The target is acylphosphatase from Candidatus Cloacimonadota.

Target sequence: MRTLHIIATGIVQGVCFRYFTSYNARQFGIHGYVKNLSNGDVEIIAQGETQNLQPFLEKLKLGPPAARIDDIKIEEDPEQIEYDSFEITY

Starting nanobody, numbered sequentially along the chain: QVQLQESGGGLVQAGGSLRVSCAASGRTAGTYSIAWFRQAPGKEREFLAAMLRVGLTVYGDSVRGRFTISRDYAKNSVDLQLDGLRPEDTAVYYCAAVKRVSTILKPSDADYWGQGTQVTVSS

Structure prediction before any mutation:
Amino acid sequence: MRTLHIIATGIVQGVCFRYFTSYNARQFGIHGYVKNLSNGDVEIIAQGETQNLQPFLEKLKLGPPAARIDDIKIEEDPEQIEYDSFEITY
Amino acid sequence: QVQLQESGGGLVQAGGSLRVSCAASGRTAGTYSIAWFRQAPGKEREFLAAMLRVGLTVYGDSVRGRFTISRDYAKNSVDLQLDGLRPEDTAVYYCAAVKRVSTILKPSDADYWGQGTQVTVSS
């Protein structure tokens, strides 16, 4: 099990990106959260097995129809917080 | 410190394939992700693909599915398979050690660089 810290940049707020992310997290068994940041980016914590994380990342790169995904930055999160669900947070 | 060594470059005809390999060494090498870049004459270094420490892969937009990044556990290397090569793929191919990976990774994001390996594609 791995935890990723992800920052999505572009037209990613106000375009259903958090709902899109939450839906796909459920489909792939990914736990964590998605949150709008004050600078216009979206932060995602994604926790799961590598085989499930890869297709989840591919969905994030596509995004929902109204979004424009300019960049996805990915770092392994050194913090070992365990998540039991995937939440949209504020 | 991290030391990076590229290999596998050479001369190939258009339509051909090459595999370039990146061996990383040094006590902190395992704390980095490995990215491949290339630099064509007169151009800036261009991000191609990266492999995160956990084995996840990220591709830059320019590769368009012709290049595949993989880990070779026997050689302890991160390899880039270059298929369907065209003369415009002629460049020096570099591996880099990066802390964070992104879909538009920049050369300034790299902490360490290899010396590069030349790939030349003839028509």

All structures and effects described here are computed, and none has been measured by experiment.

## Arg53→Leu and Thr103→Ser

In the binder's CDR2, Arg53 forms a salt bridge with target Glu76. In CDR3, Thr103 contacts target Lys61 and hydrogen-bonds to Asp71 and Ile72. Should the binder carry both swaps, its predicted affinity falls. No reliable pose emerges, so the cause is uncertain, and the starting design remains the current lead.

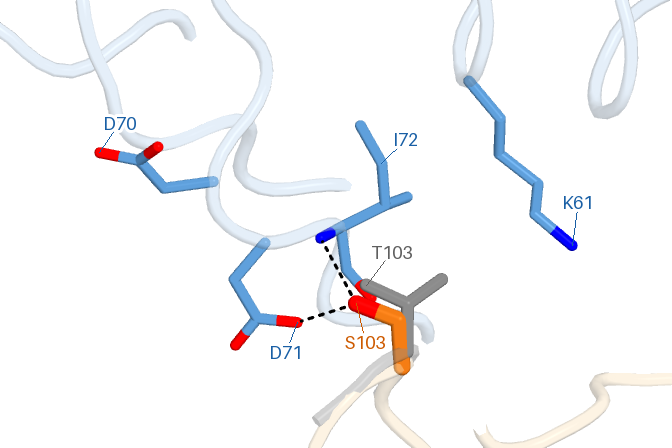
Thr103→Ser near target Lys61, Asp71 and Ile72, with the old side chain gray, the new one orange and target residues blue. Each close-up shows one of several predicted models, with close polar atoms joined by dashes; the description keeps to bonds found in a majority of the models.

## Thr103→Ile and Ile104→Arg

Thr103 uses both its hydroxyl and its backbone to bond to a target strand, while binder Ile104 rests against target Asp71. Set against the current lead, this variant is predicted to bind tighter, and both swaps are carried forward. Ile103 keeps the backbone bonds and packs against target Lys61, Asp71 and Ile72, while Arg104 adds a hydrogen bond to the Asp70 backbone. Better packing, a positive charge beside acidic residues, or both may be responsible.

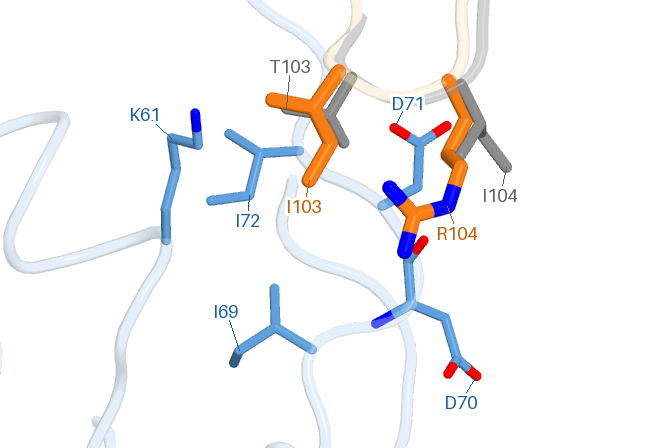
Thr103→Ile and Ile104→Arg near target Lys61, Asp70, Asp71 and Ile72.

## Arg100→Val and Arg104→Ser

Within CDR3, Arg100 lies against target Lys73 and Glu75, and Arg104 engages Asp70 and Asp71. In terms of predicted binding, these swaps put the variant on par with the current lead, which stays. Val100 only grazes the strand, and Ser104 trades the Asp70 bond for a side-chain bond to Asp71. Neither arginine appears essential.

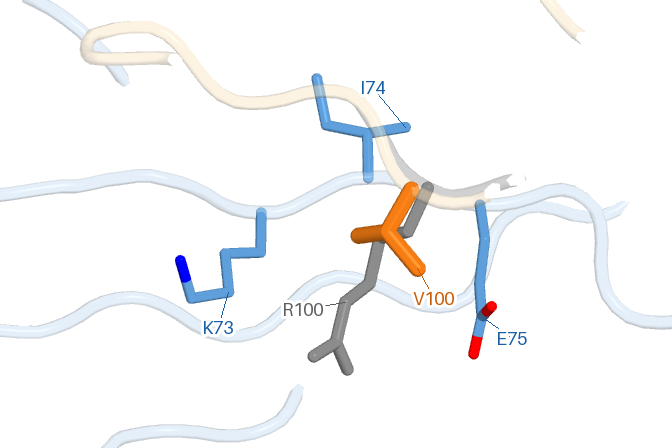
Arg100→Val beside target Lys73, Ile74 and Glu75.

## Ile103→Val and Arg104→Lys

Binder Ile103 packs against target Lys61, Asp71 and Ile72, and Arg104 bonds to the Asp70 backbone. It seems from the model that this variant binds less strongly than the current lead. Val103 keeps the same partners with a smaller side chain, and Lys104 loses the Asp70 bond. Since the serine variant tolerates that loss, reduced packing at 103 is the likelier cause.

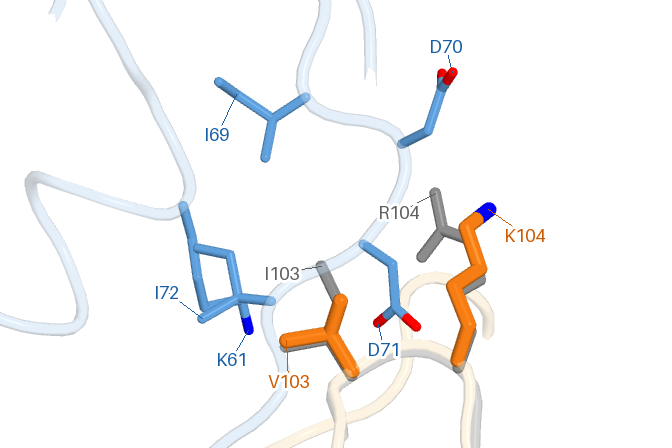
Ile103→Val and Arg104→Lys near target Lys61, Asp70, Asp71 and Ile72.

## Leu52→Lys and Thr57→Val

In CDR2, Leu52 touches target Ile74, and the Thr57 backbone bonds to Gln54 on a target helix. These swaps leave the binder's predicted hold far looser than the current lead's. The complex cannot be placed with confidence, though a charge against hydrophobic Ile74 is plausibly costly.

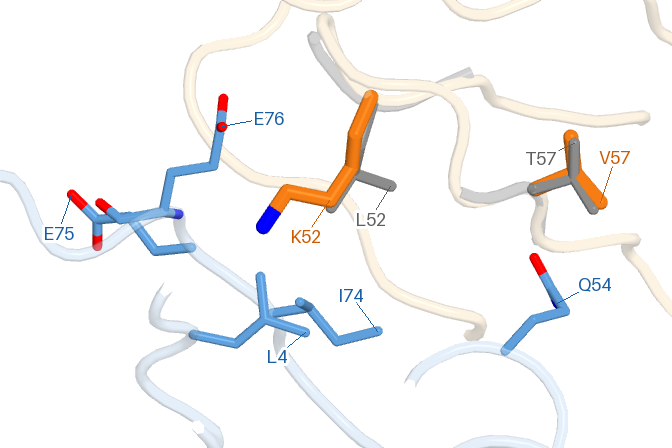
Leu52→Lys and Thr57→Val laid onto the earlier design's pose, near target Gln54 and Ile74.

## Leu52→Met and Ser102→Leu

Leu52 again starts against target Ile74, while Ser102 in CDR3 hydrogen-bonds to Asp71 and contacts Lys73. For this variant, we would expect binding to be much weaker than the current lead's. Met52 preserves the Ile74 contact, but Leu102 lies against Asp71 and Lys73 without the hydrogen bond. A nonpolar group probably suits these charged neighbours poorly.

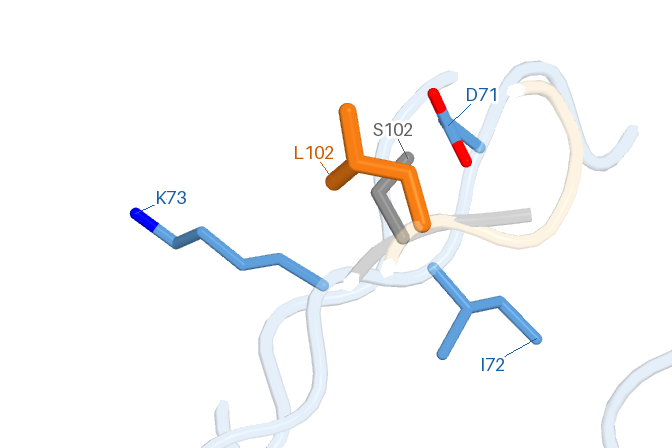
Ser102→Leu beside target Asp71, Ile72 and Lys73.

## Arg53→Asn and Thr57→Asp

Binder Arg53 pairs with target Glu76, and Thr57 bonds through its backbone to Gln54. With both swaps, computed affinity drops below the current lead's. Asn53 scarcely reaches Glu76, while Asp57 adds a hydrogen bond to Gln54. The lost salt bridge may matter, but so may placing a negative charge near target Glu58.

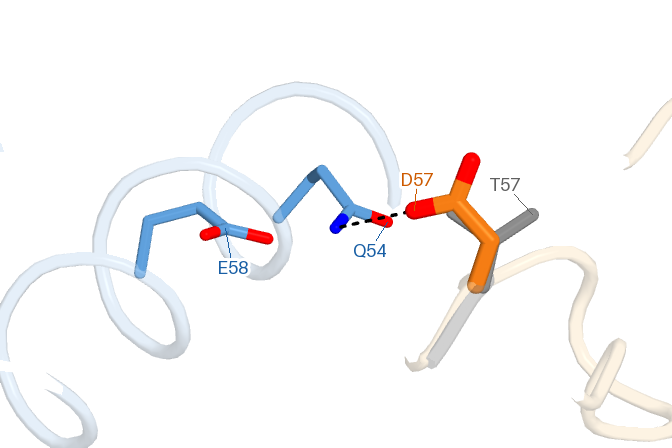
Thr57→Asp near target Gln54 and Glu58.

## Leu56→Val and Ser102→Phe

Leu56 in CDR2 nestles among target Leu4, Thr50, Leu53, Gln54 and Leu57, and Ser102 bonds to Asp71. Compared with the current lead, the variant is predicted to bind more weakly. Val56 reaches only Leu57, Phe102 loses the hydrogen bond, and binder Arg100 now sits close to the similarly charged target Lys73. Any of these could contribute.

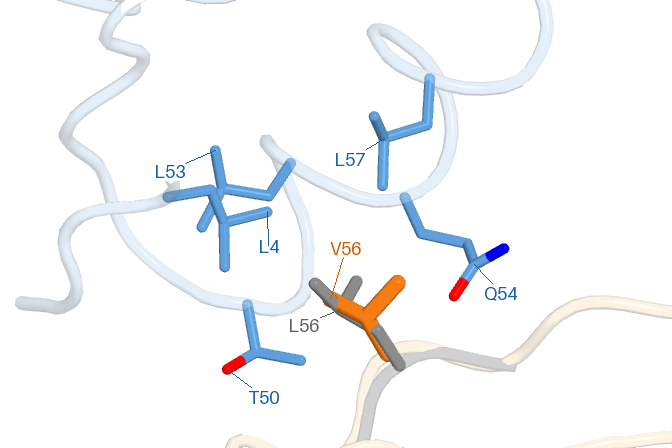
Leu56→Val among target Leu4, Thr50, Leu53, Gln54 and Leu57.

## Arg104→Asn and Ser108→Glu

Arg104 bonds to target Asp70 and Asp71, whereas Ser108, further along CDR3, has no lasting contact. The swaps presumably make the binder equal to the current lead in modelled binding, and are not kept. Asn104 preserves both hydrogen bonds, suggesting that they need no positive charge. Glu108 stays off the target, and binder Leu56 loses contact with target Leu57.

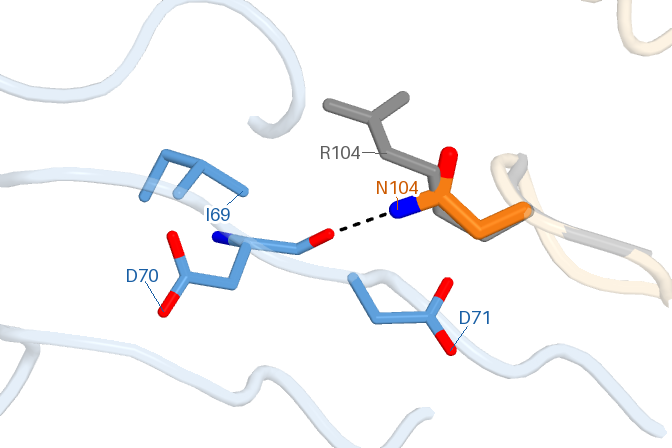
Arg104→Asn near target Ile69, Asp70 and Asp71.

## Gly55→Asn and Ser102→Gly

Gly55 in CDR2 brushes target Thr50, and Ser102 engages Asp71 and Lys73. This variant appears, by prediction, to bind far less strongly than the current lead. Asn55 gains nothing, and Gly102 hardly meets the strand. Small size alone seems insufficient at 102, although replacing Gly55 may also strain CDR2.

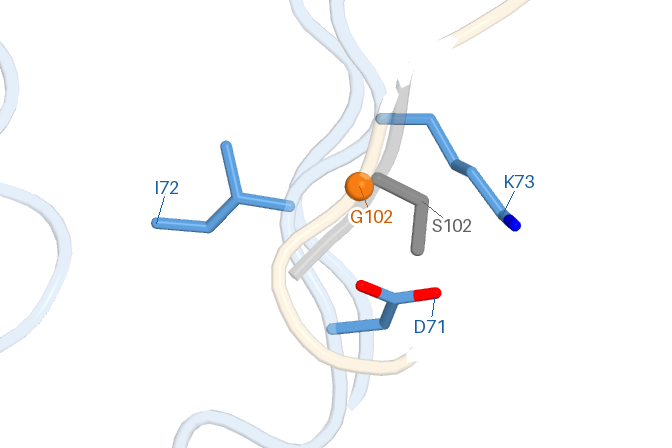
Ser102→Gly beside target Asp71, Ile72 and Lys73.

## Ser33→Asn and Val54→Ile

Ser33 in CDR1 makes no stable contact, while Val54 in CDR2 touches target Arg2 and Glu76 and bonds through its backbone to Thr50. The swaps leave the computed hold tighter, and this variant becomes the current lead. Ile54 additionally reaches target Leu4, while binder Leu56 gives up Leu4 and Thr50. Asn33 remains off the target, so fuller hydrophobic packing at 54 is the likely, though not isolated, cause.

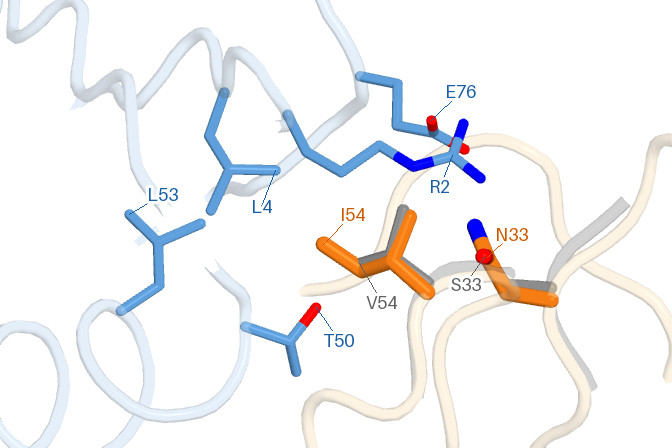
Val54→Ile and Ser33→Asn, shown with target Arg2, Leu4, Thr50 and Glu76.

## Leu56→Lys and Arg100→His

Binder Leu56 now rests on target Leu53, Gln54 and Leu57, and Arg100 on Lys73 and Glu75. Here we would expect much weaker binding than the current lead's. The model finds no dependable pose. Because position 100 has accepted valine, a charged lysine in the leucine-rich patch is the stronger suspect.

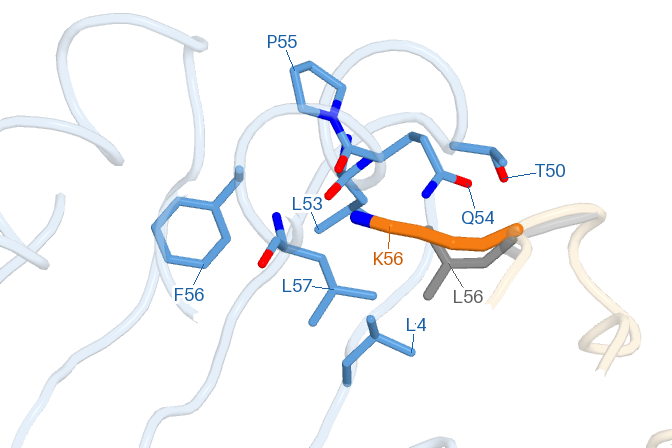
Leu56→Lys laid onto the earlier design's pose, near target Leu53, Gln54 and Leu57.

## Thr31→Arg and Asp109→Glu

Neither Thr31 in CDR1 nor Asp109 in CDR3 touches the target consistently. Should the binder carry these swaps, its predicted affinity holds steady, and the current lead stays. The longer replacements make no lasting contact either, which probably explains the indifference.

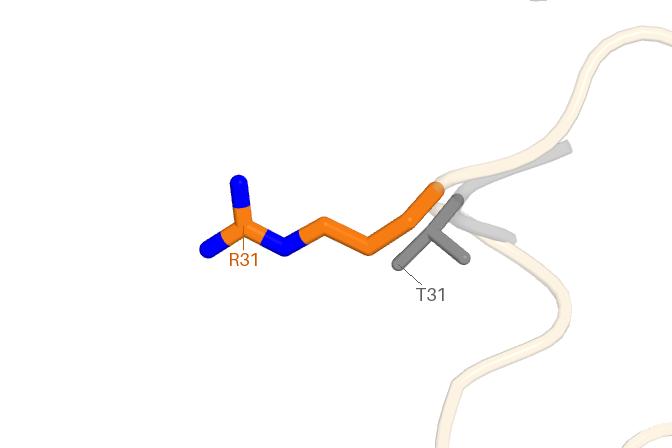
Thr31→Arg, with no target residue near enough to draw.

## Thr31→Ser and Ser108→Glu

Binder Thr31 and Ser108 both lie outside the interface. The variant and the current lead are predicted to bind about equally, so neither swap is kept. The new residues also stay clear of the target, suggesting that these positions contribute little.

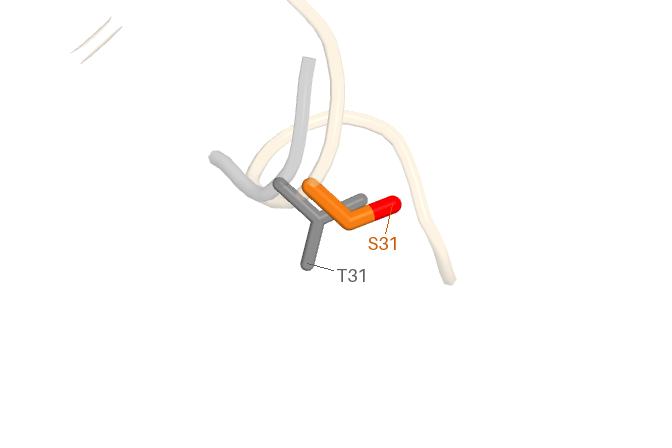
Thr31→Ser, with no target residue within drawing range.

## Leu56→Phe and Arg104→Tyr

Leu56 sits against the target helix, and Arg104 bonds to target Asp70 and Asp71. In computed binding, these swaps make the variant far inferior to the current lead. Phe56 leaves target Leu53 and Gln54 for Glu58 and Ile74, keeping Leu57, and Tyr104 loses both hydrogen bonds. Bonds from binder Ile54 to Thr50 and from Thr57 to Gln54 also vanish, suggesting that the rings displace the loops.

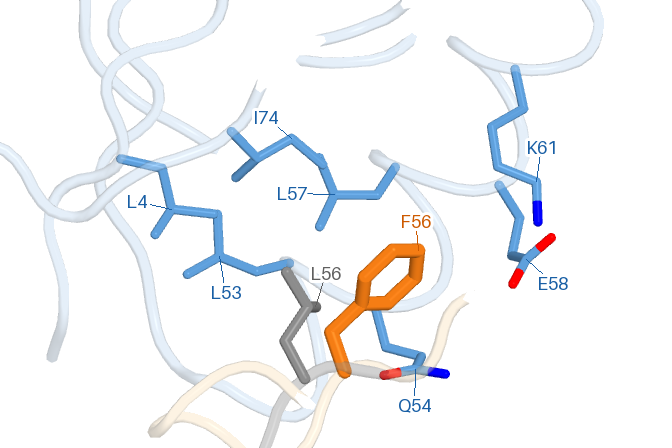
Leu56→Phe near target Leu53, Gln54, Leu57, Glu58 and Ile74.

## Ile54→Phe and Ser102→Trp

Binder Ile54 contacts target Arg2, Leu4 and Glu76, and Ser102 bonds to Asp71. The model suggests that this variant binds much less strongly than the current lead. Phe54 keeps its neighbours but loses the backbone bond to Thr50. Trp102 covers the strand without bonding to Asp71, and binder Arg100 approaches target Lys73. Added bulk apparently cannot replace these hydrogen bonds.

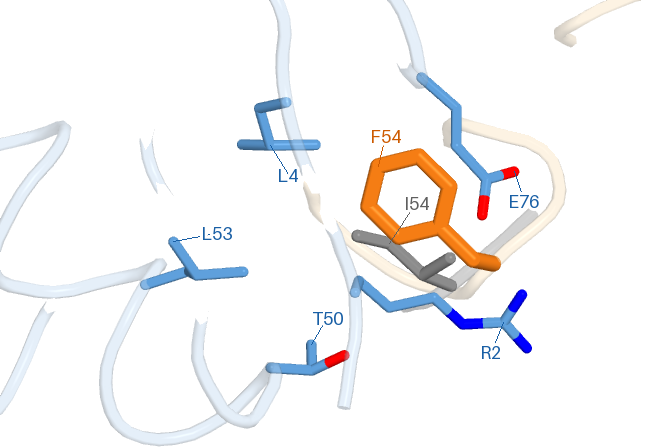
Ile54→Phe among target Arg2, Leu4, Thr50 and Glu76.

## Arg53→Asn and Arg100→Trp

Binder Arg53 pairs with target Glu76 but also lies near the positive Arg2, while Arg100 rests on Lys73 and Glu75. The swaps leave the predicted hold as it was, and the current lead stands. Asn53 loses both attraction and repulsion, which may roughly cancel. Trp100 keeps the same partners, binder Val101 gains contact with Ile74, and Ile54 loses Glu76.

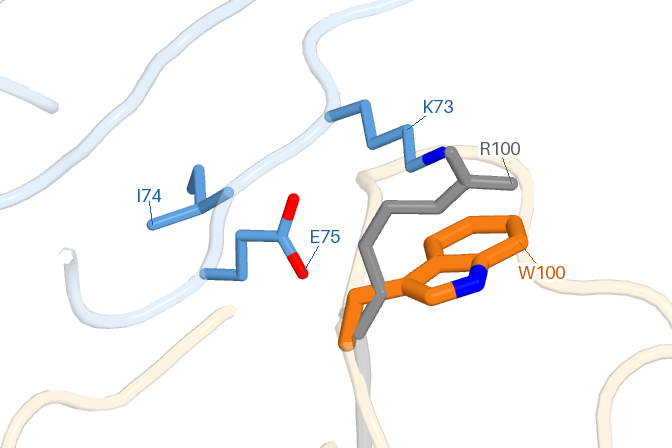
Arg100→Trp beside target Lys73, Ile74 and Glu75.

## Leu56→His and Arg100→Asn

Binder Leu56 packs against target Leu53, Gln54 and Leu57, and Arg100 against Lys73 and Glu75. For this variant, expected binding is far weaker than the current lead's. No trustworthy pose is available to explain it, but polar histidine probably fits the hydrophobic patch poorly.

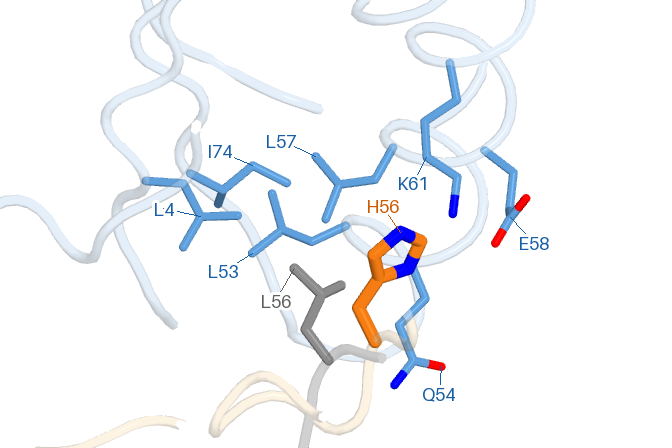
Leu56→His laid onto the earlier design's pose, near target Leu53, Gln54 and Leu57.

## What the predictions favor

The best design carries Ser33→Asn, Val54→Ile, Thr103→Ile and Ile104→Arg. Its interface is modelled with confidence, and it is predicted to bind far better than the start.

Final sequence: QVQLQESGGGLVQAGGSLRVSCAASGRTAGTYNIAWFRQAPGKEREFLAAMLRIGLTVYGDSVRGRFTISRDYAKNSVDLQLDGLRPEDTAVYYCAAVKRVSIRLKPSDADYWGQGTQVTVSS

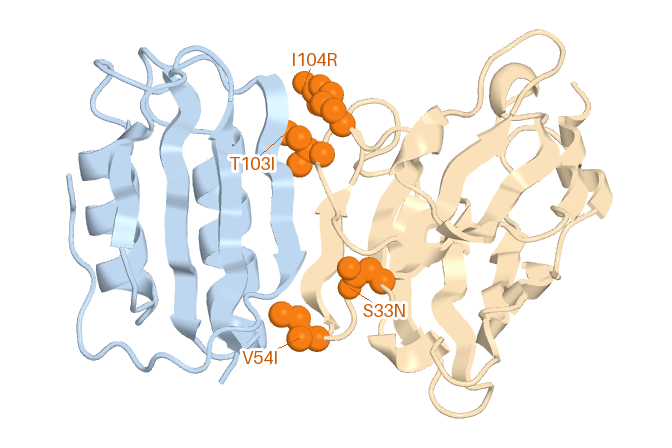
The final complex, with the target pale blue, the binder pale orange and side chains that differ from the start as orange spheres.

Because swaps were made in pairs, preferences at single positions are inferences. In CDR2, the predictions favor medium-sized aliphatic residues: Ile54 against target Leu4, Leu56 against the helix at Leu53 and Leu57, and Leu52 left in place. Thr57 supplies hydrogen bonds to target Gln54, while the Arg53 salt bridge appears negotiable.

In CDR3, they favor backbone pairing of Val101 and Ile103 with target Ile74 and Ile72, serine at 102 to bond with Asp71, and isoleucine at 103 for packing. Position 104 suits a hydrogen-bonding residue such as arginine, asparagine or serine, and position 100 accepts both valine and tryptophan. Positions 31, 108 and 109 offer little.

The changes to avoid, by these predictions, are charge at 52, polar, shorter or aromatic residues at 56, aromatic rings at 54 or 104, and loss of the hydroxyl at 102.